Side-chain requirements of a minibinder against a winged helix-turn-helix protein

The binder covers a largely helical surface of a winged helix-turn-helix domain-containing protein from Candidatus Marinimicrobia. This surface comprises the target's N-terminal segment and first helix, a short loop, and the C-terminal helix. The binder has 79 residues arranged in three helices. All structures and binding outcomes described here are computed predictions, not measurements.

Target sequence: MSKMKITQCSQVLNHMLNFGGITSMQAFKAYGITRLSARIHDLEKAGFEISHEVVVQDDGIHYTRYKLKKEYSLGDYIKNRVAKELG

Starting design: QRERLLRRVRRRVERRLRRYVSESASRRERRRILREAIREIRRVLREIEEEDEEEDSEEEIKEFLELIVILNLALRELA

Co-folded model of the target and the binder:
Amino acid sequence: MSKMKITQCSQVLNHMLNFGGITSMQAFKAYGITRLSARIHDLEKAGFEISHEVVVQDDGIHYTRYKLKKEYSLGDYIKNRVAKELG
Amino acid sequence: QRERLLRRVRRRVERRLRRYVSESASRRERRRILREAIREIRRVLREIEEEDEEEDSEEEIKEFLELIVILNLALRELA
Repeated sequence: MSKMKITQCSQVLNHMLNFGGITSMQAFKAYGITRLSARIHDLEKAGFEISHEVVVQDDGIHYTRYKLKKEYSLGDYIKNRVAKELG
Repeated sequence: QRERLLRRVRRRVERRLRRYVSESASRRERRRILREAIREIRRVLREIEEEDEEEDSEEEIKEFLELIVILNLALRELA
């Protein structure tokens, strides 16, 4: 990645993990991120699988909520990377 | 040069994780191990971001971002 906004990308990833998804309003309020879609693009380019879900409210307002598709497991990481070295 | 640094940091984090899987490790010790690993990875990524040059270690950076997600998930499950 060129000069990627690594801190903002990390904040977006961890928000999606902790809260099940992220929207532009949440990203701005929580982290001062003004271009969430650009950060999502950076993450997808890096190989993260992210769903784009359009949410339409009764008042006609709509927005995109981004979610991590993949389930993550420390047990799998350890089994694949750490236990192999012990092996 | 940077790739070598990142691989050294990864190896150090993985060594911490060997203690994490120890059957004798308490829940409090496991939580501490996860926090220390996350802190170390964040420090290295912050240093990389503060540099004013394009970097060719994209795969390692992606892997560290993914590892932070994995570690934070595990830490939340211990709460």

In the starting design, binder helix 1 lies along target L74 to L86, and helix 2 meets target I6 and T7. Helix 3 crosses a mostly nonpolar patch that includes target L13, L17, F48 and Y72. Each round edits the running best, which is initially this design.

Round 1. E51->D and E54->D shorten two acidic residues in the binder's loop. E51 has no stable contact, and E54 only grazes target S2. The variant's predicted affinity is about the same as that of the running best, which is retained. D51 brushes target K3 and D54 still grazes S2, so keeping the charge at these peripheral sites appears to change little.

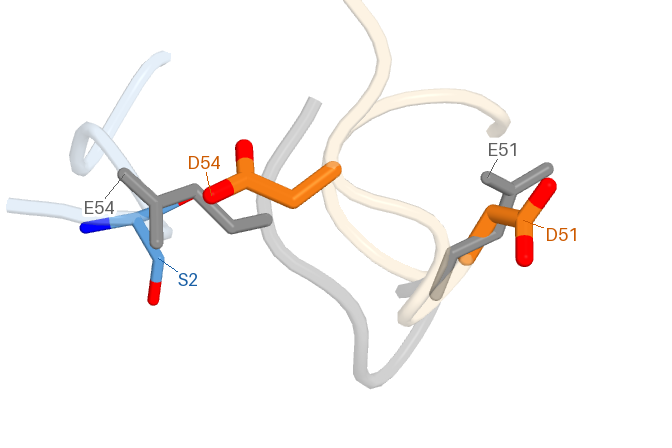
E51->D and E54->D near target S2, with old side chains in gray, new ones in orange and target residues in blue. These views use one predicted model apiece and draw its polar contacts as dashes; only those that persist from model to model count as bonds in the text.

Round 2. The edits are E14->Y, E54->P, D56->I and K62->R. In helix 1, E14 hydrogen-bonds to target Y77, pairs with R81 and touches V82, but lies near the like-charged E85. Binder E54 and D56 make little or no contact, and K62 rests on target A46, G47 and F48. Incorporating these edits is predicted to boost affinity, and the variant becomes the running best. Y14 hydrogen-bonds to target R81 and spreads over V82, E85 and L86. Binder R10 gains a salt bridge to target E85, and R62 bonds to the target's A46 backbone. A neutral ring plausibly covers more surface while relieving repulsion, although its share of the gain is not isolated.

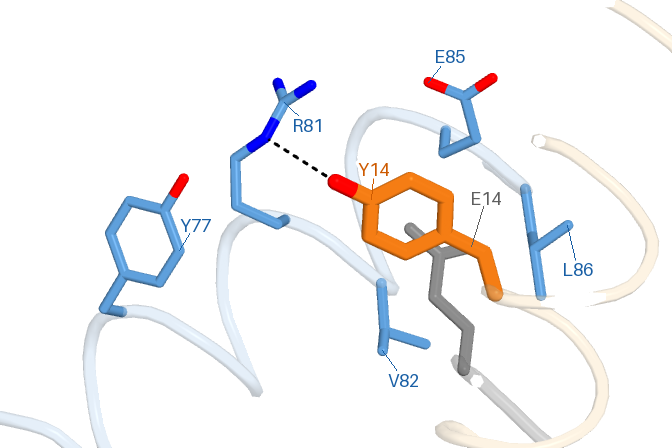
E14->Y with target Y77, R81, V82, E85 and L86.

Round 3. R11->M and L17->I alter helix 1, where R11 bonds to the backbone of target E85 and L17 touches target I78. E49->A and E50->D alter helix 2, where E49 hydrogen-bonds to target K3, I6 and T7, and E50 grazes K3. The variant is predicted to be a much weaker binder and is dropped. A49 only touches target K3, and M11 lies against target E85 without a hydrogen bond. Losing polar anchors at both sites may outweigh the added contact of I17 with target V82.

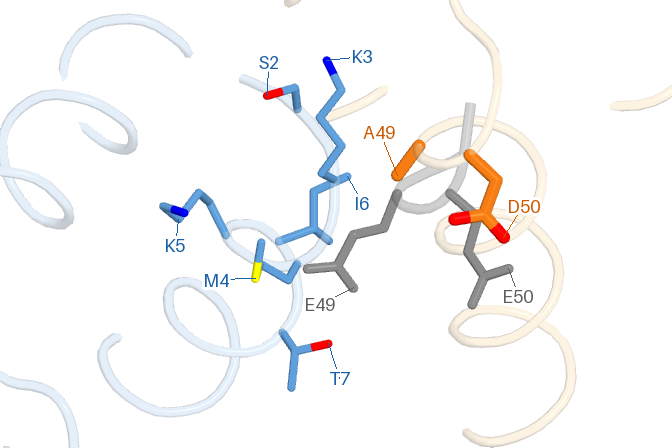
E49->A and E50->D with target S2 through T7.

Round 4. L45->N replaces a helix 2 leucine that touches target I6, and L67->I a helix 3 leucine that grazes target Y77. Built from the running best, this variant is much the weaker binder in the prediction and is discarded. Neither new residue holds a contact, and binder I48 and E49 also lose their packing against target I6. A polar asparagine probably suits this nonpolar cluster poorly.

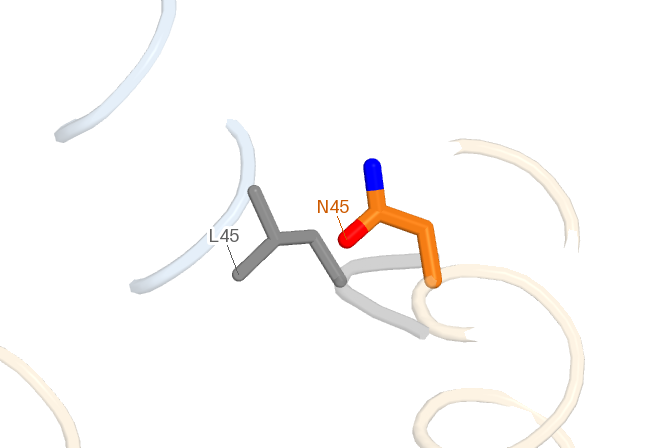
L45->N, with the old binder laid onto the new pose and no target residue near enough to draw.

Round 5. E50->Q, I61->M, R62->Y and L65->A come together. E50 and I61 skim the target's N-terminal segment, R62 holds target A46 to F48, and L65 lies against target S10 and F48. The variant is expected to bind far less avidly than the running best and is set aside. It has no reliable modelled pose, so any cause is conjecture, but alanine could leave a gap where L65 sat.

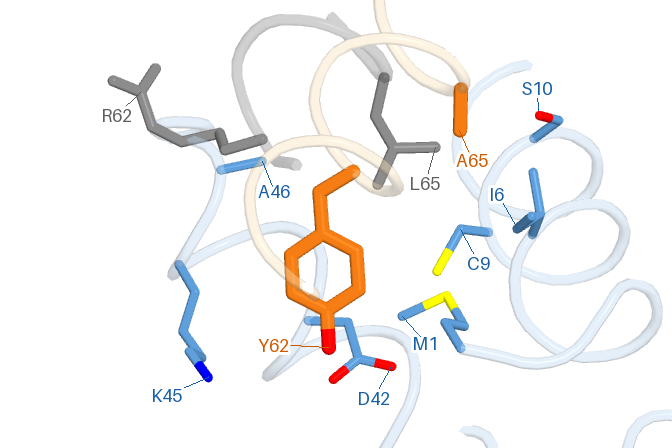
R62->Y and L65->A with target residues including I6, C9, S10, K45 and A46.

Round 6. R62->Q and L67->M change the helix 3 residues that meet target A46 to F48 and, lightly, Y77. Predicted affinity is far lower, and the running best stands. Q62 keeps the bond to target A46 but leaves G47 and F48, while M67 makes no lasting contact. Binder Y14 and R18 also lose target L86. The local changes do not readily explain so large a fall.

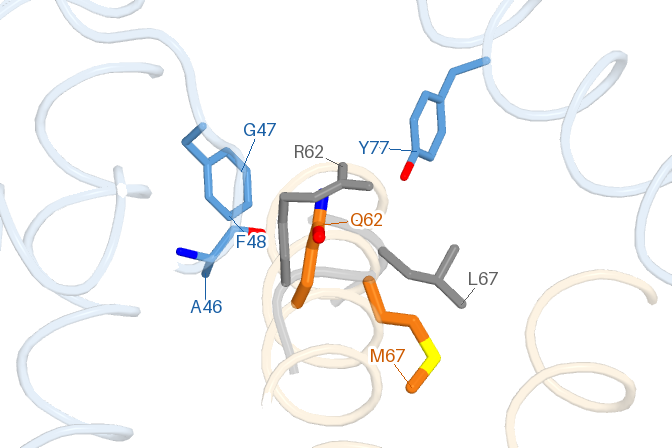
R62->Q and L67->M with target A46, G47, F48 and Y77.

Round 7. The edits are E49->A, E51->D and E58->S. E49 bonds to the target around I6 and T7, while loop residues E51 and E58 touch target K3 and K45, respectively. Incorporating them is predicted to reduce affinity sharply, so none is kept. A49 again touches only target K3, and D51 and S58 make no stable contact. Since E51->D was tolerated in round 1, the likelier causes are the lost hydrogen bonds at position 49 and the lost acid beside target K45.

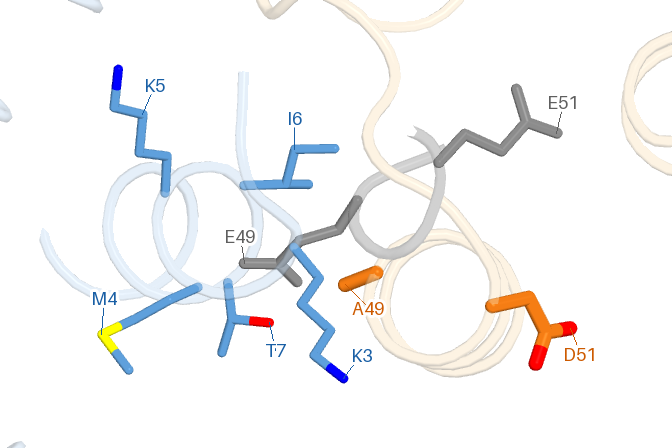
E49->A and E51->D with target K3 through T7.

Round 8. R10->Q removes the arginine paired with target E85, and I61->R replaces an isoleucine that skims target M4 and I6. The variant is a far weaker binder in the prediction and is rejected. The binder shifts, neither new residue keeps a contact, and binder E49 loses bonds to the target backbone. The missing salt bridge, or a charge introduced near nonpolar target I6, could be responsible.

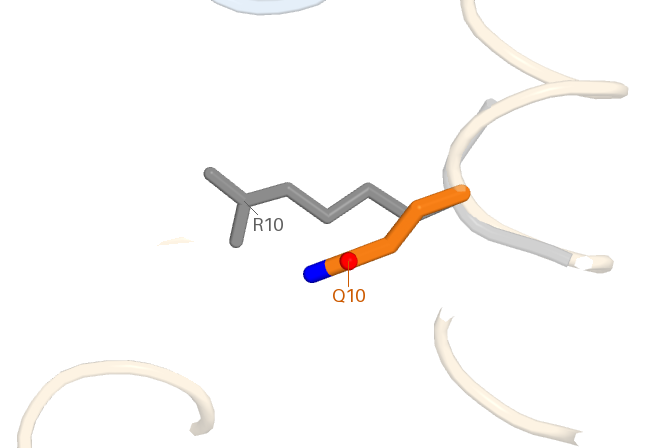
R10->Q, with the old binder laid onto the new pose and no target residue within drawing range.

Round 9. R10->E reverses the charge facing target E85, and V69->I enlarges a helix 3 residue seated against target L13, N14 and L17. Compared with the running best, this is predicted to be much the weaker binder, and it is dropped. No dependable pose emerges. Repulsion from target E85 and crowding at binder position 69 are both plausible.

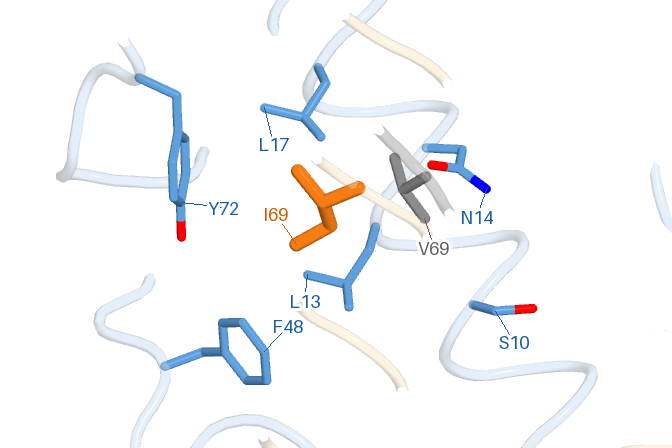
V69->I with target S10, L13, N14, L17, F48 and Y72.

Round 10. The edits are V21->T, I48->F and D52->Y. V21 touches target I78 and K79, I48 touches target I6, and D52 grazes target K3. The variant is expected to bind less avidly and is not adopted. T21 preserves valine's contacts, but neither aromatic ring finds a stable partner, and binder E49 rearranges its hydrogen bonds. The loss may arise near the target's N-terminus, or from placing a hydroxyl against target I78.

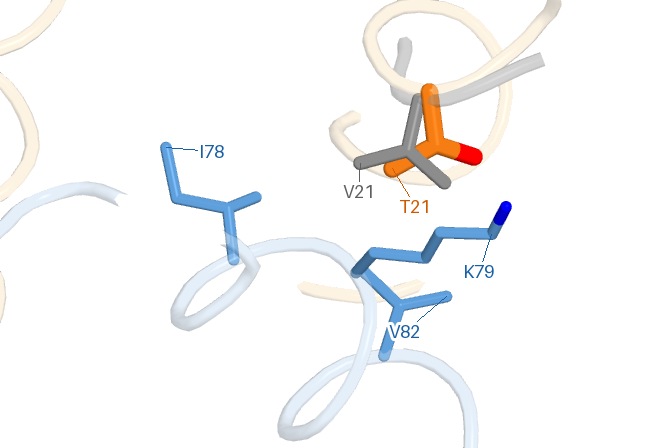
V21->T with target I78, K79 and V82.

Round 11. Y14->K, L17->V and V21->Y alter the helix 1 face that covers target I78 to L86. E66->L replaces a helix 3 glutamate that lies against target F48 and hydrogen-bonds to Y72 and Y77. Computed affinity is far lower, leaving the running best unchanged. The binder cannot be placed with confidence. Leucine cannot bond to the tyrosine hydroxyls, and lysine may be repelled by target R81, but neither effect is tested alone.

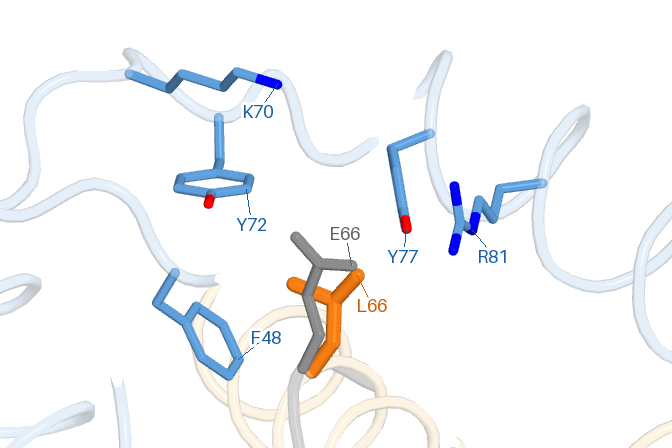
E66->L with target F48, K70, Y72, Y77 and R81.

Round 12. R62->K restores the starting residue opposite target A46 to F48, and A74->V enlarges a helix 3 alanine that skims target L74 and I78. Incorporating the pair is predicted to raise affinity, making this the running best. K62 keeps the packing but loses the backbone hydrogen bond, which therefore seems dispensable. V74 settles against target I78, and this fuller nonpolar contact may account for the gain.

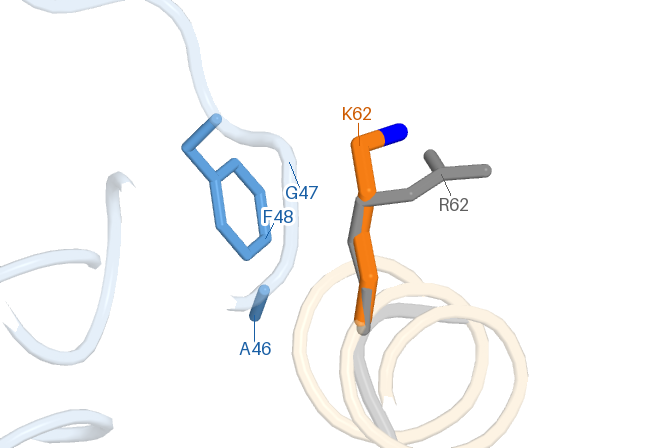
R62->K with target A46, G47 and F48.

Round 13. L17->N, E49->D and E51->L change residues that meet target I78, the I6 and T7 pair, and K3, respectively. The variant is predicted to be a far weaker binder and is discarded. Its pose is uncertain. Asparagine is a poor chemical match for target I78, and aspartate may be too short to reproduce the bonds of binder E49.

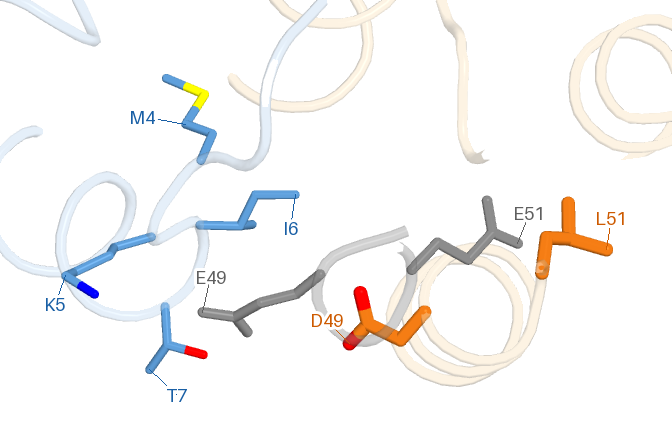
E49->D and E51->L with target M4 through T7, the variant laid onto the earlier design's pose.

Round 14. The edits are E49->P, E66->D and V69->A. E49 bonds to target I6 and T7, E66 to target Y72 and Y77, and V69 touches target L13 and N14. This variant is much the weaker binder in the model, so the running best remains. In a shifted pose, P49 only brushes target K3, D66 trades target Y72 for a salt bridge with R81, and A69 moves to target F48 and Y77. The new contacts apparently cannot replace the old, and proline may also distort helix 2.

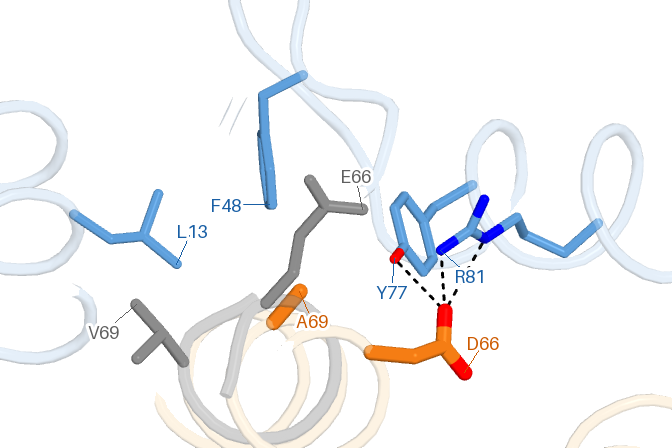
E66->D and V69->A with target L13, F48, Y77 and R81, the old binder laid onto the new pose.

Round 15. R18->V shortens a helix 1 residue lying across target V82 and L86. E66->W and L73->F place rings where E66 bonds to target Y72 and Y77 and L73 touches target L17 and L74. The variant is expected to bind far less avidly and is set aside. The pose moves, V18 merely grazes target I78, and F73 turns to target Y72 and S73. W66 keeps its aromatic neighbours without the hydrogen bonds, suggesting that bulk is no substitute for polar pairing here.

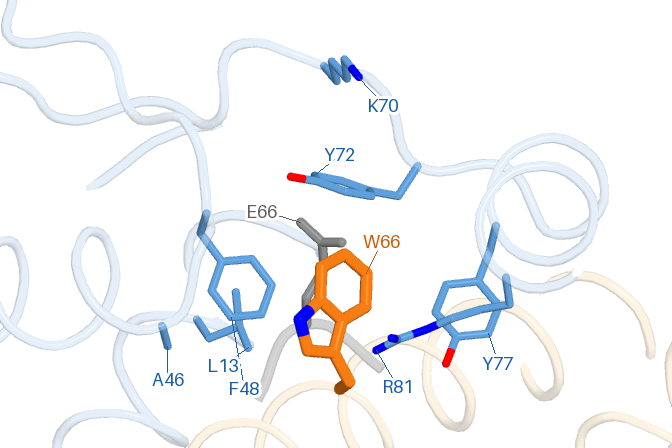
E66->W with target residues including F48, Y72, Y77 and R81.

Round 16. R18->G, E49->H, P54->Y and I70->F come together. R18 covers target V82 and L86, E49 bonds to target I6 and T7, P54 grazes target M1, and I70 nestles among target Y72, L74 and Y77. Predicted affinity is far lower, and the edits are dropped. No reliable pose is available to separate the causes. Glycine may weaken helix 1, histidine lacks the carboxylate, and phenylalanine may overfill its site.

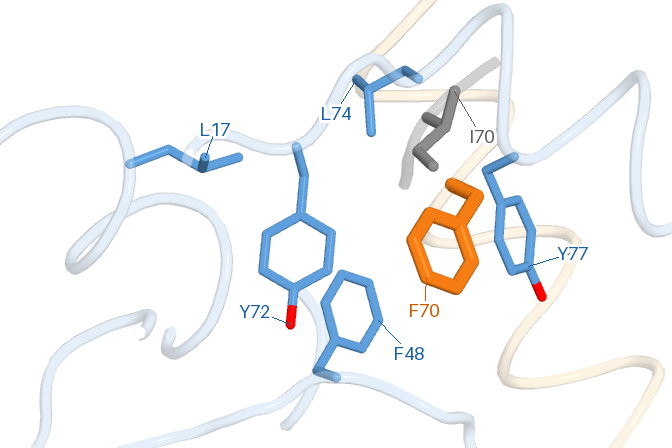
I70->F with target L17, F48, Y72, L74 and Y77.

Round 17. The edits are E50->L, E51->D and K62->P. E50 has no stable contact, E51 brushes target K3, and K62 rests on target A46 to F48. Incorporating them is predicted to boost affinity, and the variant becomes the running best. The binder shifts, and D51 forms a salt bridge and a backbone hydrogen bond with target K3. L50 only grazes that lysine, and P62 only grazes target A46, so a long side chain at 62 is not essential. Because E51->D brought no predicted gain in round 1, any benefit probably depends on the new pose.

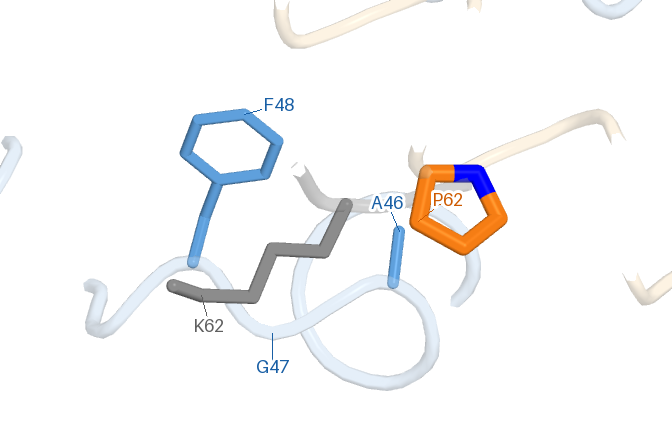
K62->P with target A46, G47 and F48.

Round 18. The edits are V21->E, I48->Y, P54->W and L73->N. V21 touches target I78, I48 makes a backbone bond to target K3, P54 skims target M1 to K3, and L73 lies against target Y72, S73, L74 and Y77. The variant is predicted to be a much weaker binder and is rejected. The pose shifts, Y48 gains contacts around target M4 and I6, and N73 hydrogen-bonds to target N14 and N18. These additions seemingly fail to offset the loss of nonpolar packing at binder positions 21 and 73.

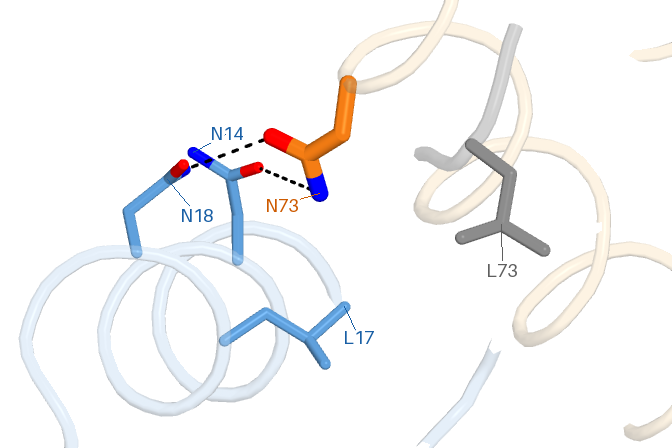
L73->N with target N14, L17 and N18.

Round 19. P54->D changes the loop residue skimming target M1 to K3. I61->V and F64->I shrink helix 3 residues that both touch target I6, with I61 also reaching M1. The variant is neither clearly stronger nor weaker in the prediction, so the running best is retained. V61 and I64 keep the same partners, and D54 makes a backbone hydrogen bond with target K3. This edge apparently tolerates somewhat smaller nonpolar side chains.

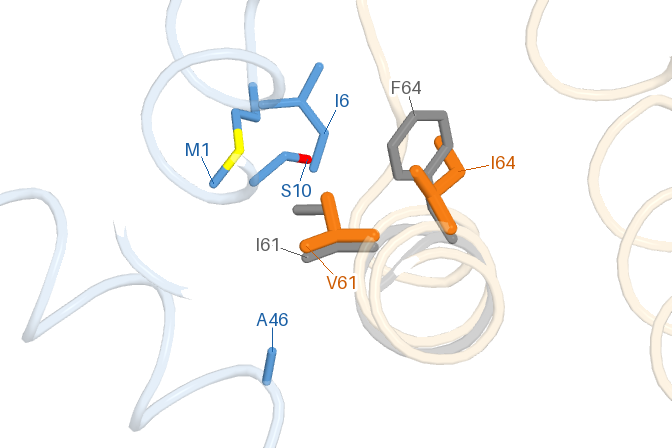
I61->V and F64->I with target M1, I6, S10 and A46.

The best design overall is that of round 17. It differs from the start by E14->Y, E50->L, E51->D, E54->P, D56->I, K62->P and A74->V. It is predicted to bind far more strongly than the start, and its interface is modelled with confidence.

Final design: QRERLLRRVRRRVYRRLRRYVSESASRRERRRILREAIREIRRVLREIELDDEPEISEEEIPEFLELIVILNLVLRELA

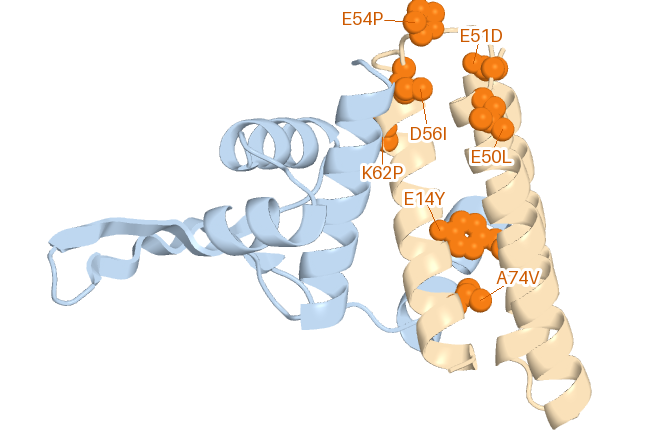
The final complex, with the target in pale blue, the binder in pale orange and side chains that differ from the start as orange spheres.

The predictions favor a nonpolar centre bordered by matched polar groups, although every round combines edits and single assignments remain inferences. In helix 3, binder L65, V69 and L73 cover target L13, F48, Y72 and Y77, and V74 meets target L74. Aliphatic side chains suit these positions, as they do binder L17 and V21 against target I78. Further along that target helix, the favored arrangement has tyrosine at binder position 14 and arginines at 10 and 11 facing target E85.

At the target's N-terminus, the predictions favor nonpolar residues at binder positions 56, 61 and 64 around target I6. Acids are favored at binder 51, 58 and 66, which pair with target K3, K45 and R81, respectively. Glutamate is also best kept at binder 49: every variant replacing it is predicted to bind far more weakly, though its only final contact is a backbone bond to target K3. Binder positions 54 and 62 accept varied side chains. The edits to avoid are those that put polar groups into nonpolar contacts, force large rings into the centre, or remove or reverse the charges paired with the target.